Mutating a minibinder against a SET domain-containing protein

The target was a SET domain-containing protein from Planctomycetota.

Target sequence: MAHSQSEYLEVRYTKDKGRGVFARQLIPAGTVFERVPLIVVTWDKIDESELAHYAYAWTEKKAVIALGYGSLYNHSFKPNAYYEDGGRQTKSFTAIRDIQPGEEVTINYNGDPKDKTNDLGFDVVE

Starting minibinder: SAAEEERERARELYDKLRNYAEFFARYYLRRLDDLGASSREVSGLLRERYRILREAANGGVEEPLEAYEEIRELAREVNEILRRLRR

Here is the predicted structure of the unmutated complex.
């Protein structure tokens, strides 16, 4: 799969969540609206730096940084998108439902969009 | 066997610790970066807890449940900081 920057997306600052990724136009349900390459790193090389704050777990000792906007999506327990590994060190982001222009695109950081586990008691900001 | 059950429970806890380390860094630490929160006390606590989580996830700590509970307490402190920054 060739890598490309989606025309669907833009990055904005939010009041309470820092940066987020937003739809620039309608993203129809089922659309794979971003596919991004990954940088594979070891946790011990990044865990003392801000780079760890953008990382996805890969294996026990390895993490990945998702390029494009892949490391900038905010969390929701009611997400409108999900992600999955696309092979060849990529991640893909797919709309669960129609995402309207101006709407924030969110994923579930647990991976599974239906996983509402919140053992840490996060004060989730809408 | 009892030994196998104990190893399975430990592996399950390490998997939870690993998932929480990722969630914690992306949910809390990235937000603090973007919002400009720079408390040295909070930054130091977060880095130390993150290091403990990584060590626990690699099977290096004797009390992984205790490490897990410490991370839950830190989450509450971070939530309070985030609330103050929104004001």
């Amino acid at each position: 799969m060739a890598h490309s920057q989606s025309e669907y997306l833009e990055v904005r600052y939010t009041k309470d969540k820092g940066r987020g990724v937003f739809a620039r136009q309608l993203i129809p349900a089922g659309t794979v609206f971003e596919r991004v390459p990954l940088i594979v790193v070891t946790w011990d090389k990044i865990d003392e730096s801000e780079l760890a704050h953008y990382a996805y777990a890969w294996t026990e000792k390895k993490a990945v940084i998702a390029l494009g906007y892949g490391s900038l999506y905010n969390h929701s327990f009611k997400p409108n998108a999900y992600y999955e590994d696309g092979g060849r060190q990529t991640k893909s982001f797919t709309a669960i439902r129609d995402i309207q222009p101006g709407e924030e695109v969110t994923i579930n950081y647990n991976g599974d969009p239906k996983d509402k586990t919140n053992d840490l008691g996060f004060d989730v900001v809408e | 066997s009892a030994a196998e059950e104990e190893r399975e429970r430990a592996r399950e806890l390490y998997d939870k610790l690993r998932n929480y380390a990722e969630f914690f860094a992306r949910y809390y630490l990235r937000r603090l970066d973007d919002l400009g929160a720079s408390s040295r006390e909070v930054s130091g606590l977060l880095r130390e807890r993150y290091r403990i989580l990584r060590e626990a996830a690699n099977g290096g700590v004797e009390e992984p449940l205790e490490a897990y509970e410490e991370i839950r307490e830190l989450a509450r402190e971070v939530n309070e900081i985030l609330r103050r920054l929104r004001r």

All structures and binding effects described here were predicted by computation, not measured.

1. The first variant put threonine in place of Arg30 and glutamine in place of Arg54, and the modelled interaction became much weaker. Binder Arg30 had rested against target His53, Tyr54 and Leu72, hydrogen bonding to Asn74, Tyr109 and the backbone of Leu72 and Tyr73. Binder Arg54 had touched target Trp43. The variant could not be placed reliably. Threonine was probably too short for the Arg30 network, though neither mutation was tested alone.

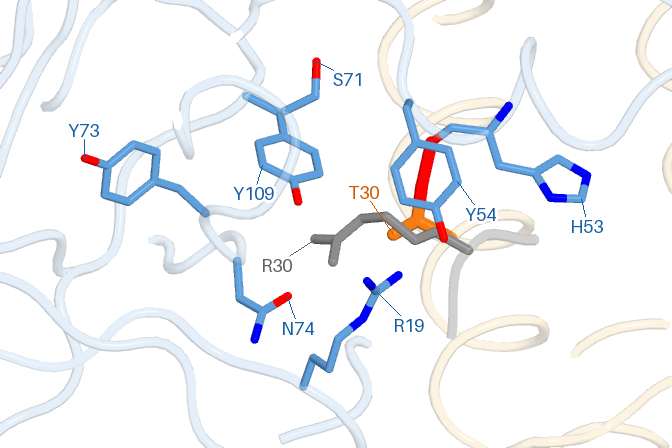
Threonine (orange) in place of Arg30 (gray), with target residues including His53, Asn74 and Tyr109 in blue. Each close-up shows one of several predicted models, with close polar atoms joined by dashes; the text counts only contacts that most of the models share.

2. Serine in place of Arg51 and lysine in place of Asn79 left the modelled interaction essentially unchanged, so the starting design remained the parent sequence. Binder Ser51 gained a hydrogen bond to target Glu48. Lys79 stayed against target Asp123 but lost the asparagine's bonds to the backbone of Gly121 and Asp123, and binder Arg83 lost its salt bridge to that same aspartate. Gains and losses may have balanced.

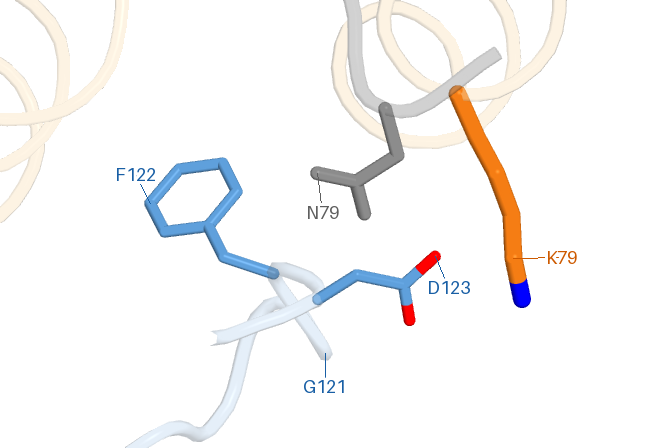
Lysine in place of Asn79, beside target Gly121, Phe122 and Asp123.

3. With lysine in place of Arg26, the modelled interaction grew stronger, and this variant became the parent sequence. The arginine had contacted target Ala55, Tyr56 and Tyr109, with a hydrogen bond to Tyr56. Lysine preserved the positive charge but touched only Tyr109, so the contacts did not explain the gain.

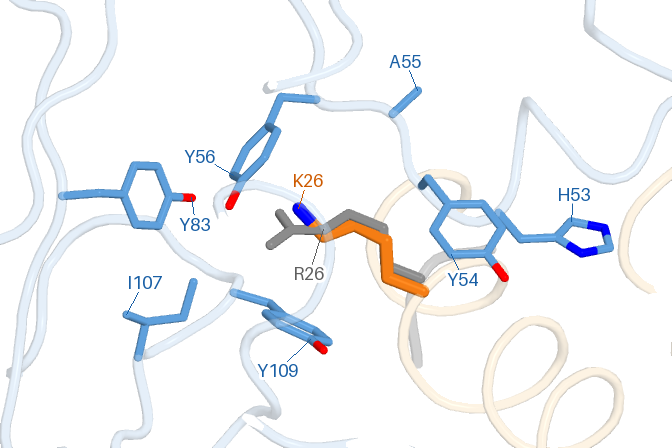
Lysine in place of Arg26, near target Ala55, Tyr56 and Tyr109.

4. Glutamate in place of Tyr20, together with valine in place of Lys26, greatly weakened the modelled interaction. Binder Tyr20 had lain against target Asp119 and Leu120 and hydrogen bonded to Asp119, while Lys26 had reached target Tyr109. No dependable binding arrangement emerged. Glutamate may have been repelled by the aspartate, and valine lacked both the reach and the charge of lysine.

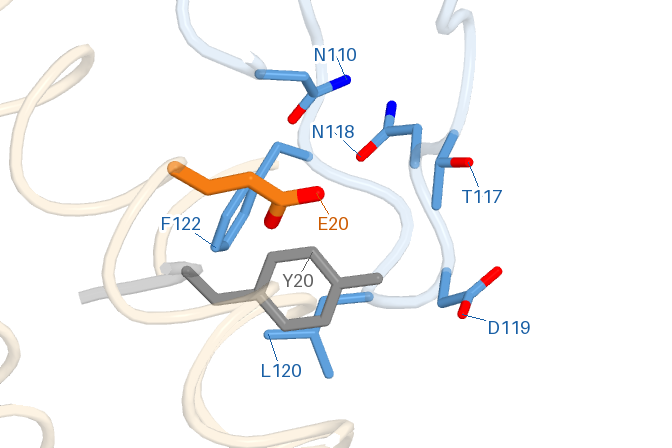
Glutamate in place of Tyr20, overlaid on the earlier design's pose near target Asp119 and Leu120.

5. Arginine in place of Phe23 made the modelled interaction weaker. The phenylalanine, on the binder's first helix, had nestled among target His75, Phe77, Tyr109, Phe122 and Val124. Arginine kept Tyr109 and Phe122 and added a hydrogen bond to target Asn110. This largely aromatic pocket appeared to suit a nonpolar ring better than a charged group.

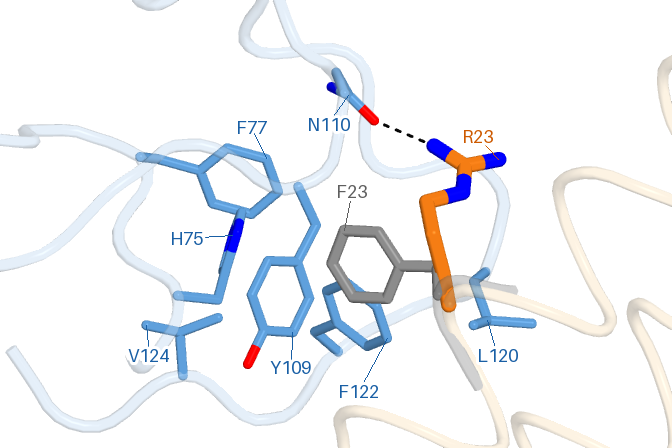
Arginine in place of Phe23, among target His75, Phe77, Tyr109, Asn110 and Phe122.

6. The next variant carried isoleucine in place of Tyr27 and tryptophan in place of Tyr28, and its modelled interaction was weaker. Ile27 touched target His75 and Tyr109 but gave up the tyrosine's contact with Val124 and its hydrogen bond to the Val125 backbone. Trp28 preserved the interactions with target Phe122 and Asp123 and also reached Val125. The losses at position 27 were a plausible cause, although the tryptophan could have contributed.

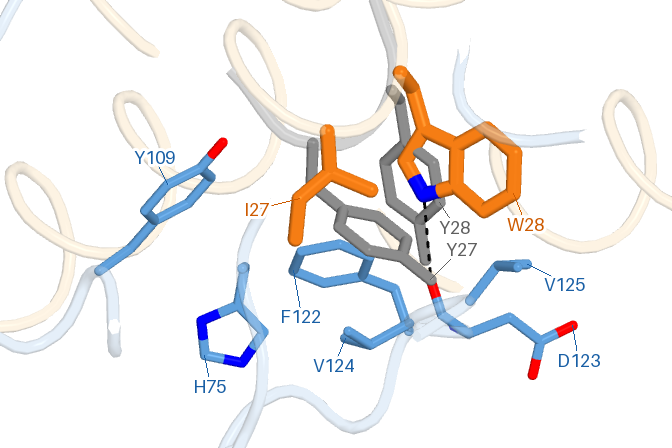
Isoleucine in place of Tyr27 and tryptophan in place of Tyr28, with target Tyr109, Phe122 and Val125.

7. Isoleucine in place of Phe23 and proline in place of Arg54 gave a far weaker modelled interaction, with no trustworthy placement of the binder. The mutations removed both the ring from the target's aromatic pocket and an arginine that, in the parent sequence, touched target Trp43 and formed a salt bridge with Asp47. Proline, which lacks a backbone amide hydrogen, may also have disrupted the second helix.

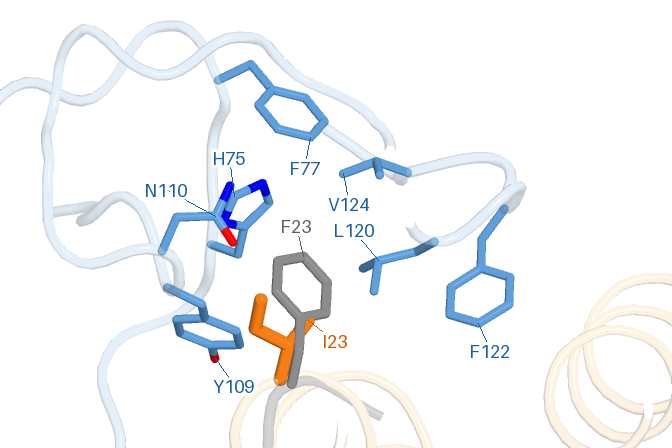
Isoleucine in place of Phe23, with target His75, Phe77, Tyr109 and Phe122.

8. The modelled interaction weakened with phenylalanine in place of Arg47 and glutamate in place of Arg51. Both arginines had only grazed the target. Phe47 settled against target Asp47 and Ala52, whereas Glu51 found no lasting partner, and binder Arg54 lost its hold on target Trp43 and Asp47. Making the second helix less positive probably suited this acidic stretch of the target poorly.

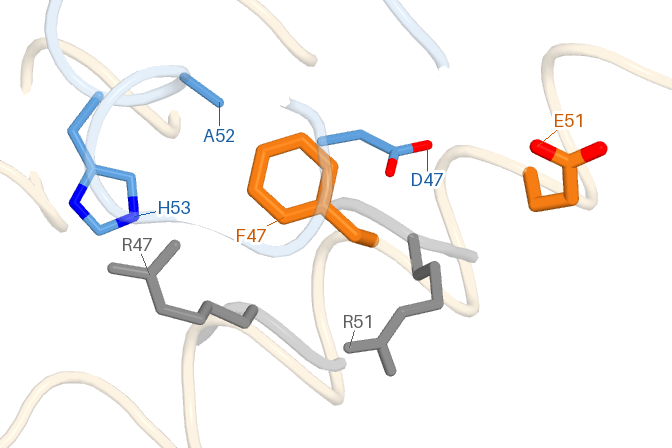
Phenylalanine in place of Arg47 and glutamate in place of Arg51, with the old binder overlaid on the new pose near target Asp47, Ala52 and His53.

9. Tyrosine in place of Lys26 and glutamate in place of Leu29 weakened the modelled interaction sharply. Lys26 had contacted target Tyr109, and Leu29 had covered target His53. The variant's position was too uncertain to assign new contacts. Crowding by the rigid ring, or the cost of burying a carboxylate where leucine had been, could each have been responsible.

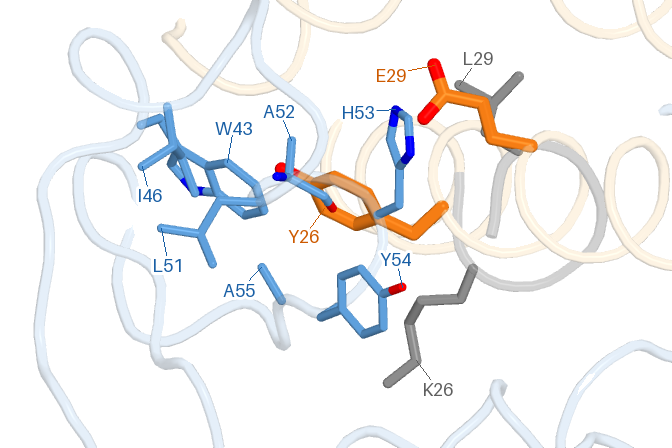
Tyrosine in place of Lys26 and glutamate in place of Leu29, overlaid on the earlier design's pose near target Ala52, His53 and Ala55.

10. With alanine in place of Tyr50 and glutamine in place of Asn79, the modelled interaction strengthened, and both mutations entered the parent sequence. Ala50 touched target Asp47 where the tyrosine had met Ala52, while Gln79 lost the asparagine's hydrogen bonds and only brushed target Asp123. The binder shifted, and its Arg18 left target Glu60 to lie against Trp43 and form a salt bridge with Asp47. Binder Glu22 also moved onto target Trp43. The gain may have come from this repositioning, which could not be assigned to either mutation alone.

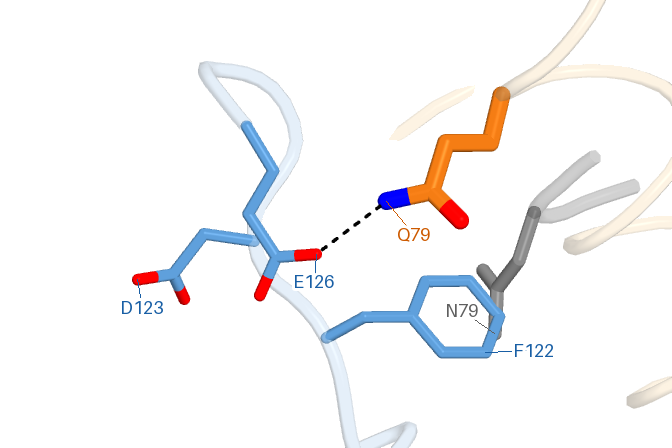
Glutamine in place of Asn79, with the old binder overlaid on the new pose near target Phe122, Asp123 and Glu126.

11. Glutamate in place of Arg18 and phenylalanine in place of Leu46 left the modelled interaction much weaker. Glu18 scarcely reached target Trp43, and the salt bridges from binder Arg18 and Arg49 to target Asp47 were gone. Phe46 did not maintain the leucine's contacts with target Glu48 and Ser49. Charge reversal beside an acidic patch was a likely contributor, along with the lost packing.

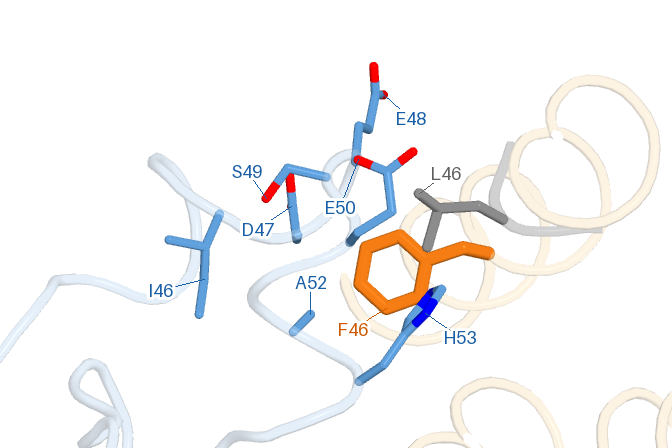
Phenylalanine in place of Leu46, near target Asp47, Glu48 and Ser49.

12. A variant with glutamate in place of Arg11 and histidine in place of Tyr20 showed a far weaker modelled interaction. Glu11 lost a marginal contact with target Glu60, and His20 kept target Leu120 but no longer reached Asn118. These modest changes did not fully account for the size of the effect, though added negative charge and a smaller ring may both have mattered.

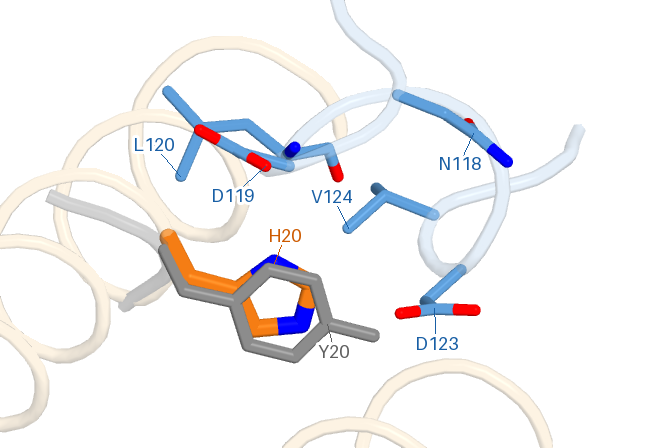
Histidine in place of Tyr20, beside target Asn118, Asp119 and Leu120.

13. Valine in place of Glu22 and arginine in place of Lys26 strengthened the modelled interaction, and the variant became the parent sequence. Val22 kept the contact with target Trp43, now offering the indole a nonpolar partner. Arg26 spread across target Tyr54, Ala55, Tyr56 and Tyr109 and hydrogen bonded to Tyr56. Since lysine had outperformed arginine in variant 3, either the preference changed with the shifted binder and its new neighboring residue, or valine supplied the gain.

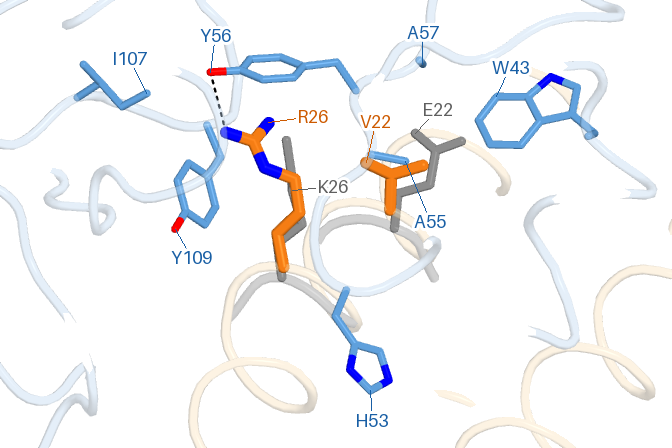
Arginine in place of Lys26 and valine in place of Glu22, with target Trp43, Tyr56 and Tyr109.

14. With isoleucine in place of Arg26 and alanine in place of Arg86, the modelled interaction became far weaker, and no credible complex was predicted. Binder Arg26 had engaged the target's cluster of tyrosines, and Arg86 had touched target Asp16. As in variants 4 and 9, the result suggested that position 26 needed a long, positive side chain, but each of these variants carried a second mutation.

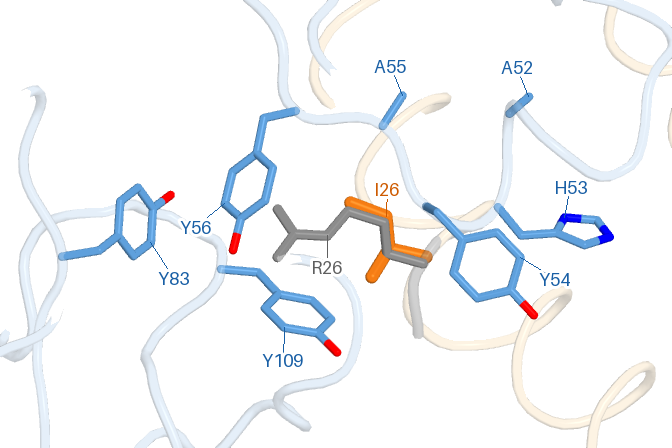
Isoleucine in place of Arg26, near target Tyr54, Tyr56 and Tyr109.

15. Phenylalanine in place of Tyr27 and isoleucine in place of Leu35 produced a weaker modelled interaction. Phe27 retained the ring contacts with target His75, Tyr109 and Val124 but had no hydroxyl to bond to the Val125 backbone. Ile35 merely skimmed the target loop where leucine had met Asp16 and Gly18. Together with variant 6, this pointed to a role for the hydroxyl without isolating it.

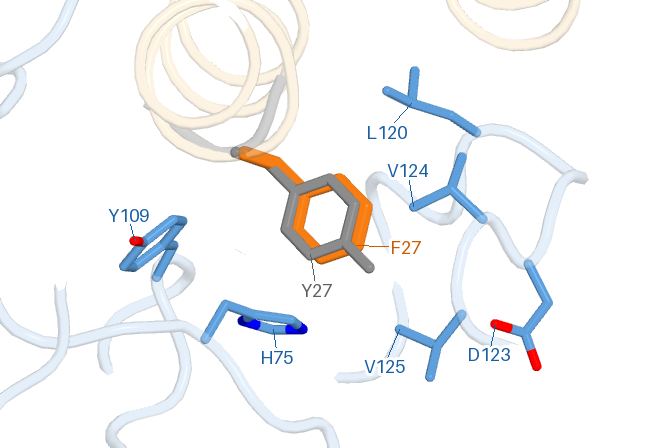
Phenylalanine in place of Tyr27, with target His75, Tyr109, Val124 and Val125.

16. Leucine in place of Ile71 made no appreciable difference to the modelled interaction and was not kept. The isoleucine, on the third helix, had no persistent target contact, and leucine only just reached target Leu120. A conservative exchange at the rim of the interface seemed to matter little.

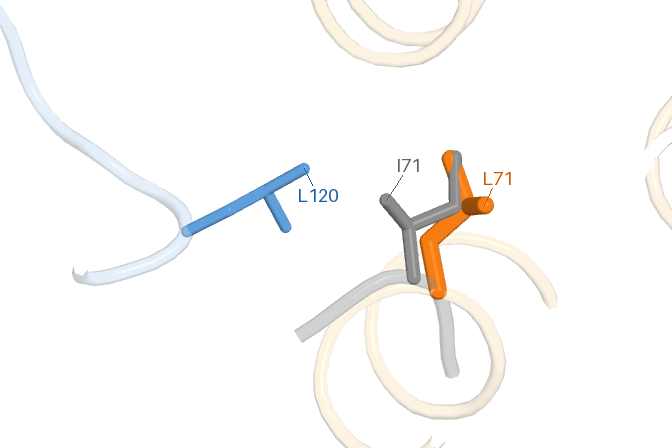
Leucine in place of Ile71, near target Leu120.

17. Leucine in place of Ala25 and tryptophan in place of Ala75 weakened the modelled interaction greatly. Ala25 had sat against target Ala52, whereas leucine made only glancing contact with Ala52 and His53. Trp75 still touched target Phe122. Binder Arg18 lost its salt bridge to target Asp47, and binder Leu35 parted from target Asp16, suggesting that one or both bulky side chains kept the binder from seating closely.

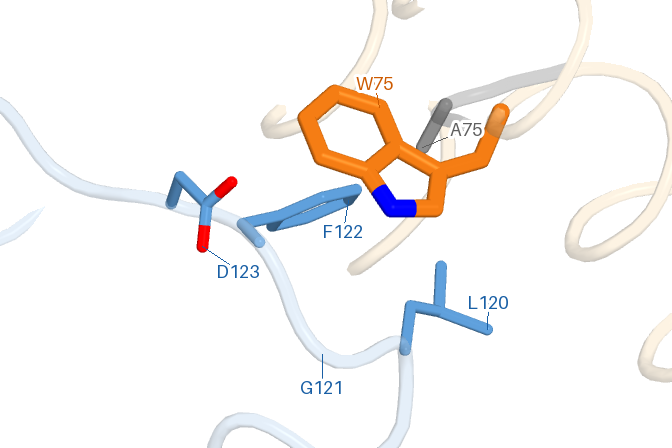
Tryptophan in place of Ala75, beside target Leu120, Gly121, Phe122 and Asp123.

The best design was variant 13, with a modelled interaction much stronger than the starting design's and a confidently predicted interface. It carried valine in place of Glu22, alanine in place of Tyr50 and glutamine in place of Asn79, with position 26 back to arginine.

Final sequence: SAAEEERERARELYDKLRNYAVFFARYYLRRLDDLGASSREVSGLLRERARILREAANGGVEEPLEAYEEIRELAREVQEILRRLRR

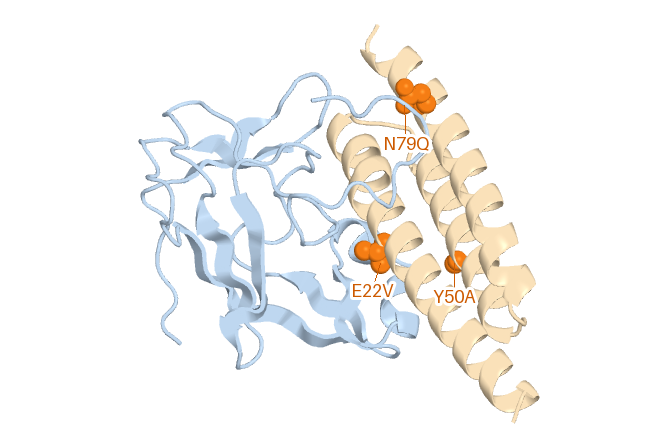
The final complex, with the target in pale blue, the binder in pale orange and the side chains that differ from the start as orange spheres.

For this target, the predictions favored an interface carried mainly by the binder's first helix, although most of the evidence came from paired mutations. At its center, they favored Arg30 for hydrogen bonding around target Leu72 to Asn74, arginine or lysine at position 26 beside target Tyr109, and Phe23 against target His75 and Tyr109. Tyrosine suited binder position 20, by target Asn118 and Leu120, and position 27, where it could bond to the backbone of target Val125.

Toward target Trp43, Asp47 and Glu48, the favored combination was a nonpolar Val22 with positive charges at binder positions 18 and 54. Small side chains at 25, 50 and 75 accompanied the best predicted fit, while position 71 tolerated a conservative exchange and the hydrogen bonds of Asn79 appeared dispensable. The predictions disfavored variants that placed glutamate near the target's acidic residues, replaced the ring at 23 with a charge, shortened the basic side chains at 26 and 30 to branched neutral ones, put proline in the second helix, or added bulk at 25 and 75 together.